Design review of a minibinder against a mycobacterial STAS domain-containing protein

The starting design was an 83-residue minibinder that met its target, a STAS domain-containing protein from Mycobacteriaceae, mainly through a loop, strand 4 and helix 2. All structures and changes in binding described here were computed, not measured.

Target sequence: MAVVSFTGTLDMRTTPQLMHALDAVIAQQPSAVIADLSSVDFMASAGMTVLITADEKCSAQTRFGVVTPDPITSRPMRLIGLHDFVSMFETLDEAVTALGGDDQPEPDQPSSAAPPPEPAPS

Starting binder: GEFKEEIIEINGLRLRIREEKEDDIVYLEIYFGQENISDRLIERLLSPFFSKDEIKKHDRKVHEYFPKKLLDGFLRFLRSVFQ

The two are predicted to dock like this:
């Protein structure tokens, strides 16, 4: 499991740094990747593009989730439906529990974090 | 045959949306007209999603790549502010 943290403003000027960090972590094929955005104070649509892209780059063996900023900063994400496409969590502890299953390296059965693989079939 | 492009007008904003066939992104151009009374409206509609550097107020436009999956949600938001 890998956690990538970002602080401050996410817009077209700063998102390349986040995408590069996420790409590097995803390439290691961890059991899960968490983008911890709890210290982000503004997220433009460019940031949302990075999150969707990172989620799509995660293979079936890598789960992806986002720890959202405070509710005021994260409101635009919810207004336009980012949560329908990317797993979002209010705290890092919640994300780790949901995506990591256990707290240790042996990837459990994929079913331990079943929530992410079940985007409402049908 | 031409590339897929859509022009939508919402609340005095003109959106030109061009689909990119690769990856789930679109190229989005948003023009806001010469109605200066809409500075508050621009703040309510665009500032939640675009930074000060991305909003070209002197040119009265925004142009950015935008996630295609979120486009419908964004358009619904823009329309809801007008109701």

The binder's Phe49 shared a backbone hydrogen bond with target Ser45 and lay against Pro76 and Ile80. Binder Leu70 sat among the target's Met48, Ile52, Ile80, Leu82 and Phe85, while binder Lys69 formed a salt bridge with Glu56. The binder's Ser51, Asp53 and Glu54 faced the target loop from Asp11 to Arg13. Each step edited the baseline, the best design so far.

1. Introducing P48K brought no real shift in predicted binding. The binder's loop proline had rested on target Pro76, whereas lysine only grazed Phe42, Met43 and Pro76. That packing therefore seemed dispensable. The baseline stayed.

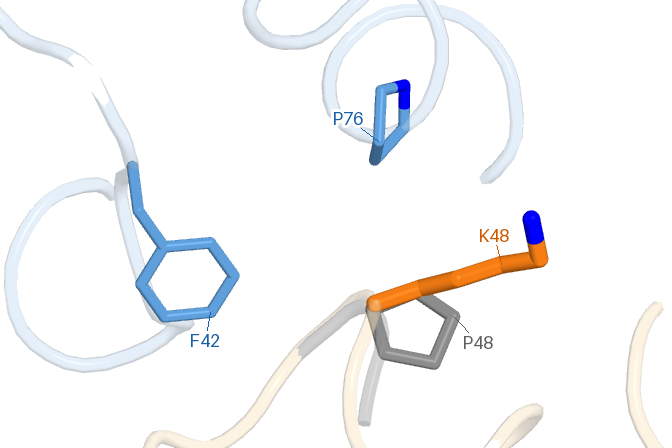
P48K near target Phe42 and Pro76, with the old side chain gray, the new one orange and target residues blue. These views use one predicted model apiece and draw its polar contacts as dashes; the text counts only contacts that most of the models share.

2. Against the target, the D53E and Y65P variant was predicted to outperform the baseline. Binder Glu53 kept the salt bridge to target Arg13 and remained near the like-charged Asp11. On strand 4, Tyr65 had only brushed the target's Ser45 and Thr49, but proline settled against Met12. Binder Glu54 gained packing on Asp11, and Phe74 lost it on Ile80. The new nonpolar contact may have helped, though neither edit was isolated. Both were carried forward.

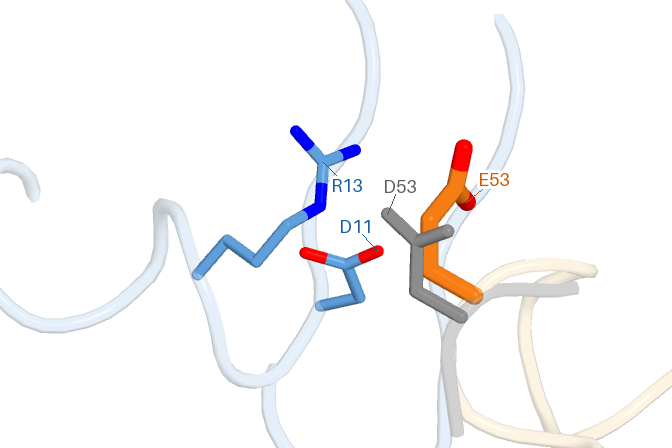
D53E beside target Asp11 and Arg13.

3. With F49Q, F50W and S51G engineered in, the binder was predicted to be a much looser partner. No reliable pose emerged. These loop edits removed the ring lying on the target's Met48, Pro76 and Ile80, enlarged a marginal neighbor, and deleted the hydroxyl bonded to target Asp11. Any of these could have contributed, and none was kept.

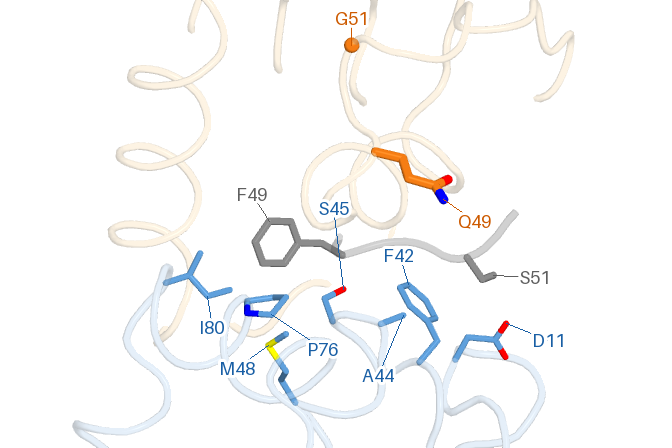
F49Q and S51G overlaid on the baseline pose, near target Asp11, Ser45, Pro76 and Ile80.

4. With F49Y, P65V and F77Y, predicted affinity increased. Binder Tyr49 retained the ring packing and the backbone bond to target Ser45, and added a hydrogen bond to the backbone of Pro76, presumably through its hydroxyl. Val65 gave up target Met12 and only skimmed Ser45, while Tyr77 on helix 2 lay on target Leu79 as phenylalanine had. Binder Glu54 stopped packing on Asp11. The added bond was a plausible but untested source of the gain. This variant became the baseline.

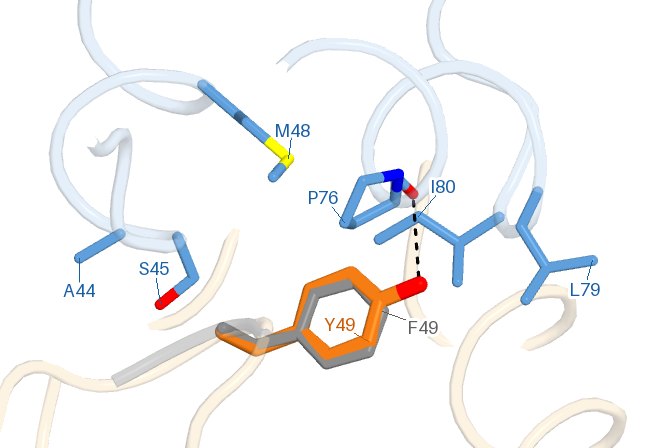
F49Y among target Ser45, Met48, Pro76 and Ile80.

5. Introducing F66L improved predicted binding. On strand 4, phenylalanine had pressed on target Ser45, whereas leucine made only glancing contact with Ser45 and Thr49. Binder Val65 gained a backbone hydrogen bond to Ser45 and Phe50 now packed on it, though Ser51 lost its packing on target Phe42. The smaller side chain probably let its neighbors settle closer. The edit was carried forward.

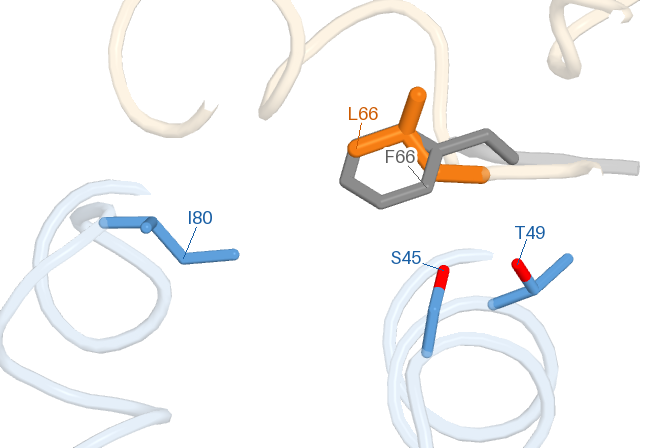
F66L near target Ser45, Thr49 and Ile80.

6. The S51T and L70M variant performed far worse than the baseline in prediction. It had no dependable pose. Threonine added a branch where binder Ser51 bonded to target Asp11, and methionine replaced the helix 2 leucine seated in the target's hydrophobic patch. This step alone could not separate the two, and both were dropped.

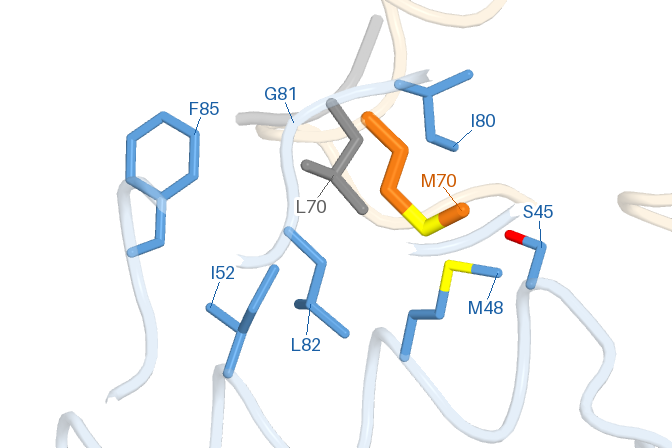
L70M overlaid on the baseline pose, among target Met48, Ile52, Ile80, Leu82 and Phe85.

7. Given E53A, L66K and G73Y, the binder was expected to hold the target far more loosely. Its placement became uncertain. Alanine could not form the salt bridge to target Arg13, lysine brought a charge near Ser45 and Thr49, and tyrosine added bulk where helix 2 passed target Ile80. Each was a possible cause, and the baseline stayed.

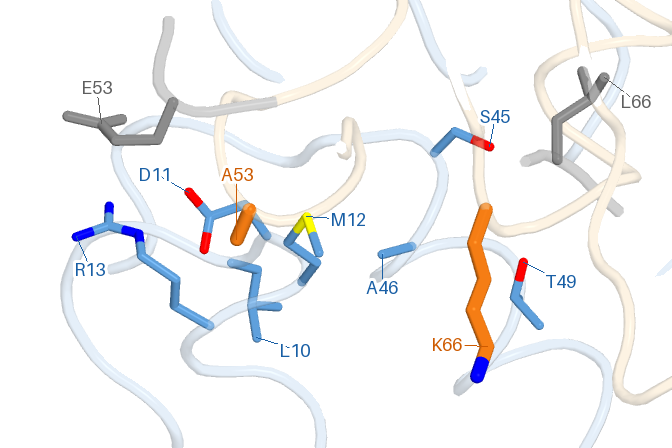
E53A and L66K overlaid on the baseline pose, near target Arg13, Ser45 and Thr49.

8. With L70M alone, predicted affinity fell sharply. Again there was no trustworthy pose. Binder Leu70 had fitted against the target's Met48, Ile52, Ile80, Gly81, Leu82 and Phe85. Methionine is also hydrophobic, but longer, unbranched and more flexible, so the patch appeared to select for shape. This edit could account for step 6 by itself, leaving S51T unjudged. Leucine stayed.

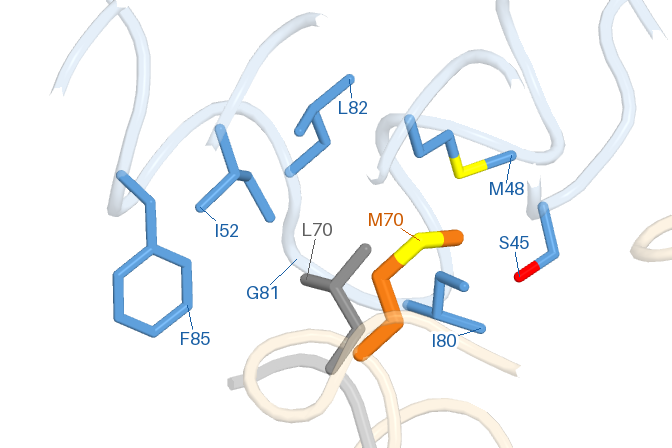
L70M alone, overlaid on the baseline pose near target Met48, Ile52, Leu82 and Phe85.

9. Introducing E53M, K69L and Y77N caused a large decline in predicted binding. The complex could not be modelled with confidence. The edits removed the charges that paired with the target's Arg13 and Glu56, along with the ring on its Leu79. Their separate costs were unknown, and none was kept.

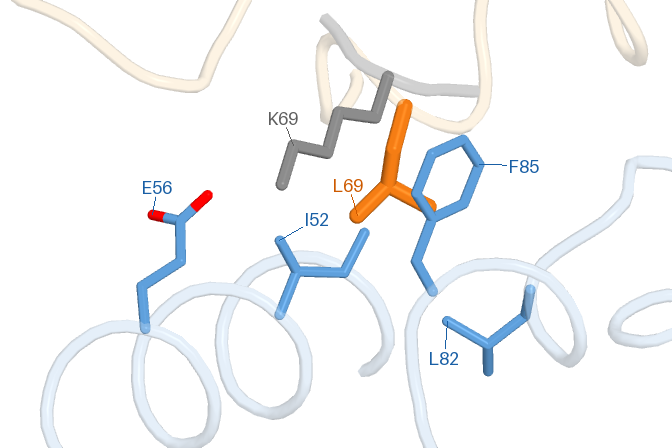
K69L overlaid on the baseline pose, near target Ile52, Glu56 and Phe85.

10. The E53R, E54D and K69R variant was computed to bind far worse than the baseline. Binder Arg53 faced target Arg13, replacing a salt bridge with like charges. The shorter Asp54 lost the hydrogen bond to the backbone of target Met12, and binder Ser51 lost its bond to Asp11. Arg69 preserved the contacts with target Glu56 and Phe85, so the loop edits were the likelier cause. The variant was discarded.

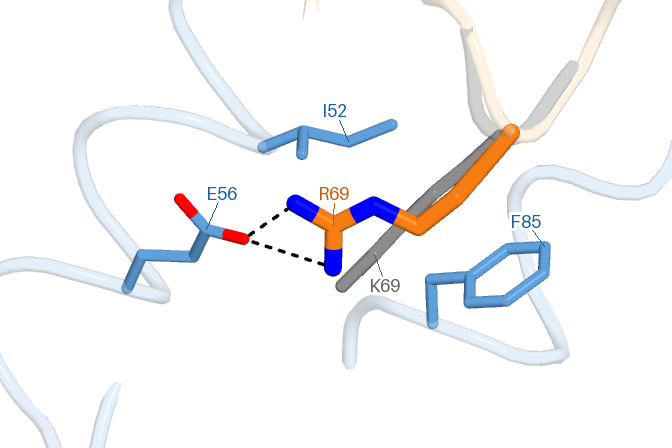
K69R beside target Ile52, Glu56 and Phe85.

11. With S51M and G73W built in, the modelled binder was a far weaker partner. No convincing pose was found. Methionine lacked the hydroxyl that had bonded to target Asp11, and tryptophan may have crowded the space between helix 2 and target Ile80. Neither was carried forward.

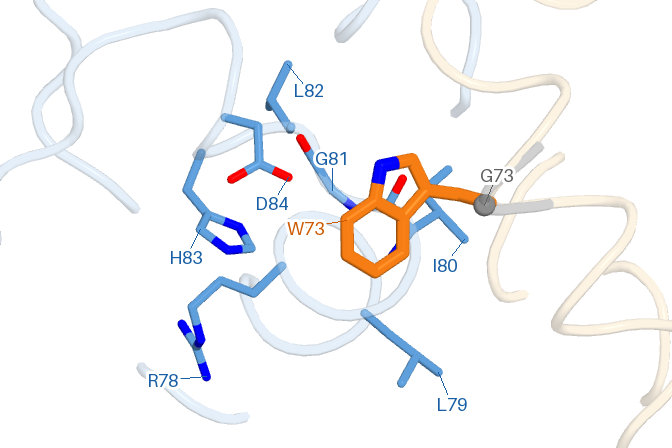
G73W overlaid on the baseline pose, near target Leu79, Ile80 and Gly81.

12. With I25F, predicted affinity dropped steeply. On strand 3, isoleucine had scarcely reached target Thr49, and phenylalanine packed against it. Binder Glu64 and Val65 gained contact with the target's Met12 and Ala46, respectively, but Phe50 lost its packing on Ser45 and Glu54 its packing on Met12. The ring may have tilted the binder, although the contacts did not explain so large a loss. Isoleucine stayed.

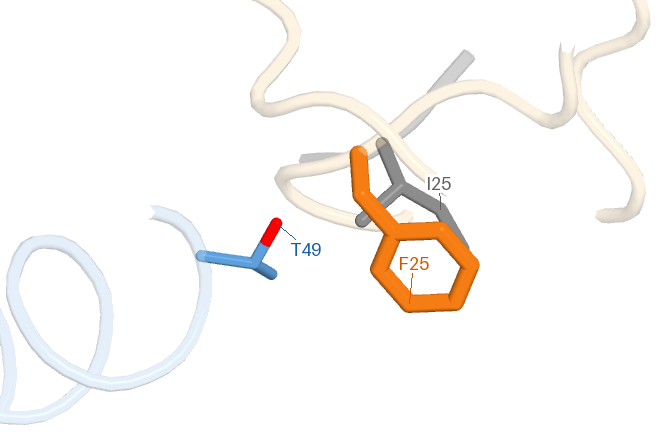
I25F beside target Thr49.

13. Introducing P48Q and E54A greatly weakened predicted binding. Binder Gln48 only brushed the target's Phe42, Met43 and Pro76, much as lysine had without penalty in step 1. Ala54 lost both the backbone bond and the packing at target Met12, and binder Ser51 lost its bond to Asp11. That pointed toward E54A without isolating it. Both edits were dropped.

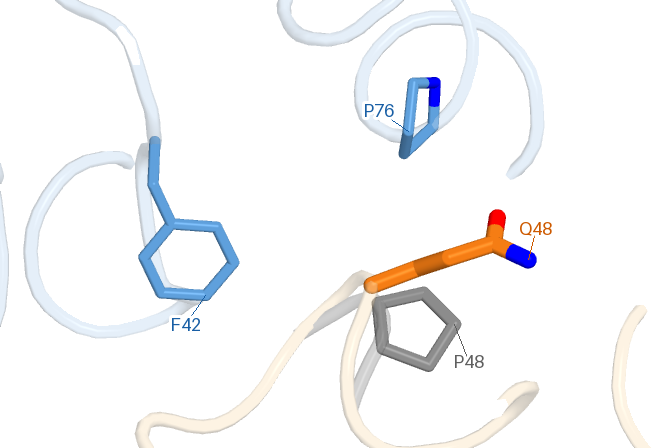
P48Q near target Phe42 and Pro76.

14. The S47N, F50Y and K69Q variant fell far below the baseline in predicted binding. Its pose was unresolved. On helix 1, Ser47 had been only marginally near target Phe42, while binder Phe50 had packed on Ser45. Neutral glutamine could not keep the salt bridge to target Glu56, a plausible cost that could not be separated from the others. The baseline stayed.

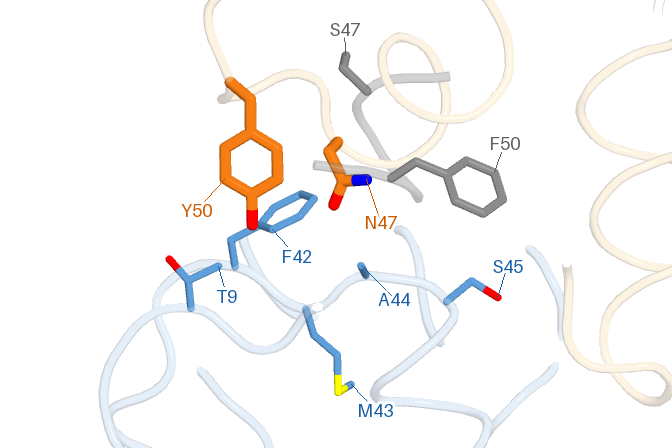
F50Y and S47N overlaid on the baseline pose, near target Phe42, Ala44 and Ser45.

15. With E53D engineered in, the binder was predicted to be an essentially unchanged partner. Aspartate kept the salt bridge to target Arg13, no longer packed on it, and sat farther from the like-charged Asp11. Charge seemed to matter more than length here, hinting that the gain in step 2 owed more to Y65P. Glu53 was retained.

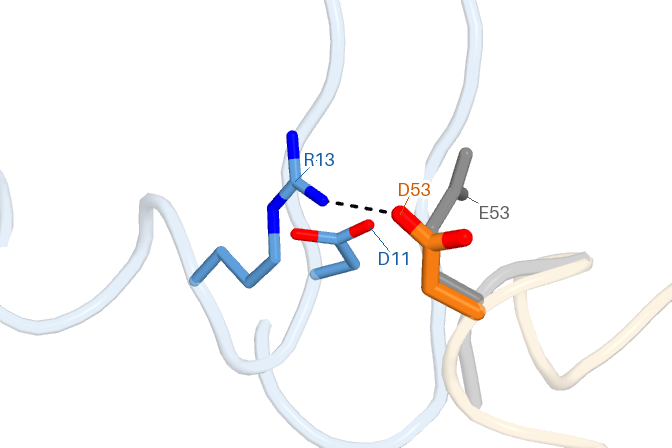
E53D beside target Asp11 and Arg13.

16. With D24A, Y49H and E54K, expected affinity decreased greatly. No pose was reliable. Alanine removed a binder charge near target Glu56, and lysine offered a complement to target Asp11, both attractive on paper. However, histidine shrank the ring on the target's Met48, Pro76 and Ile80, and lysine replaced the carboxylate bonded to the backbone of Met12. Those losses may have outweighed any relief. None was kept.

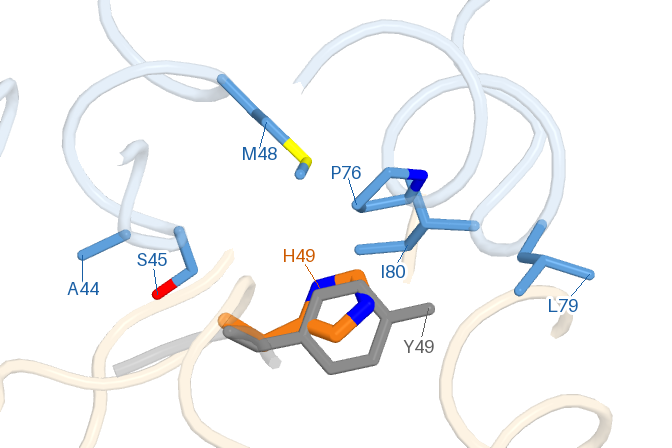
Y49H near target Ser45, Met48, Pro76 and Ile80.

17. Introducing E54A, G73N and Y77N brought a steep decline in predicted binding. On helix 2, Asn73 packed on target Ile80 and bonded to its backbone, while Asn77 traded ring packing on Leu79 for a bond to that residue's backbone. Ala54 again had no steady contact, and binder Tyr49 lost its packing on Met48 and its bond to Pro76. The new polar contacts apparently did not compensate, and the baseline stayed.

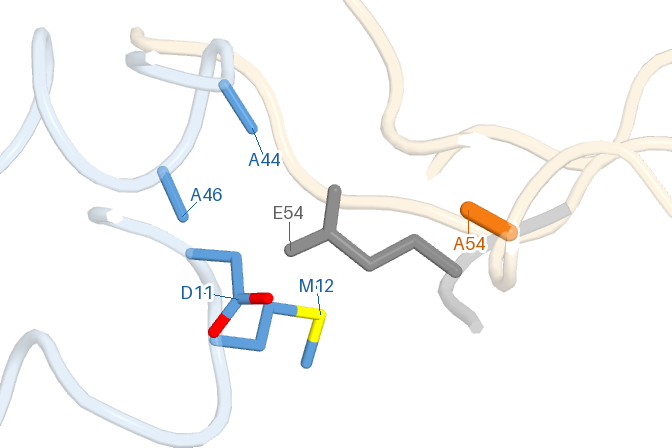
E54A near target Asp11, Met12, Ala44 and Ala46.

18. The P48R and E54W variant was predicted to perform far worse than the baseline. It lacked a credible pose. Arginine replaced the proline on target Pro76, and tryptophan put a bulky ring where glutamate had bonded to target Met12. Since position 48 had accepted lysine, E54W was the stronger suspect. Neither was kept.

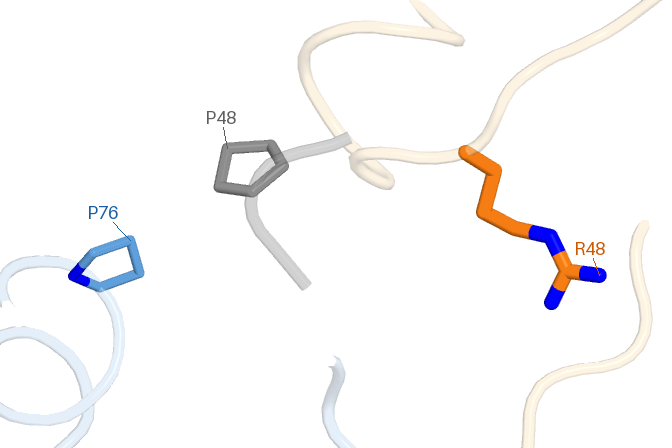
P48R overlaid on the baseline pose, beside target Pro76.

The best design came from step 5 and differed from the start by F49Y, D53E, Y65V, F66L and F77Y. It was predicted to bind far better than the start, with a confidently modelled interface.

Final binder: GEFKEEIIEINGLRLRIREEKEDDIVYLEIYFGQENISDRLIERLLSPYFSKEEIKKHDRKVHEVLPKKLLDGFLRYLRSVFQ

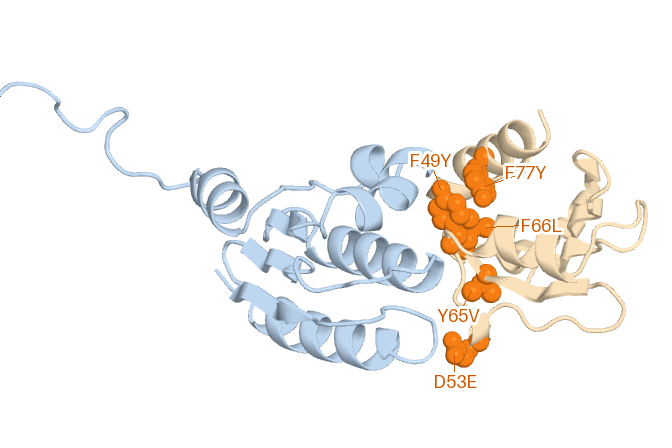
The final complex, with the target pale blue, the binder pale orange and side chains that differ from the start as orange spheres.

The predictions favored two hydrophobic anchors on the binder: leucine at 70, in the target patch around Met48, Ile52 and Leu82, and tyrosine at 49, over Pro76 and Ile80. Leucine was preferred to phenylalanine at 66, with the backbones of 49 and 65 bonding to target Ser45. Position 53 accepted either acid opposite target Arg13. On evidence from combined edits only, the predictions also favored glutamate at 54 for the backbone of target Met12, serine at 51 for Asp11, a positive charge at 69 for Glu56, and an aromatic ring at 77 for Leu79. The clearest things to avoid were methionine at 70 and phenylalanine at 25, while enlarging binder Gly73 or replacing Glu54 always accompanied a large predicted loss.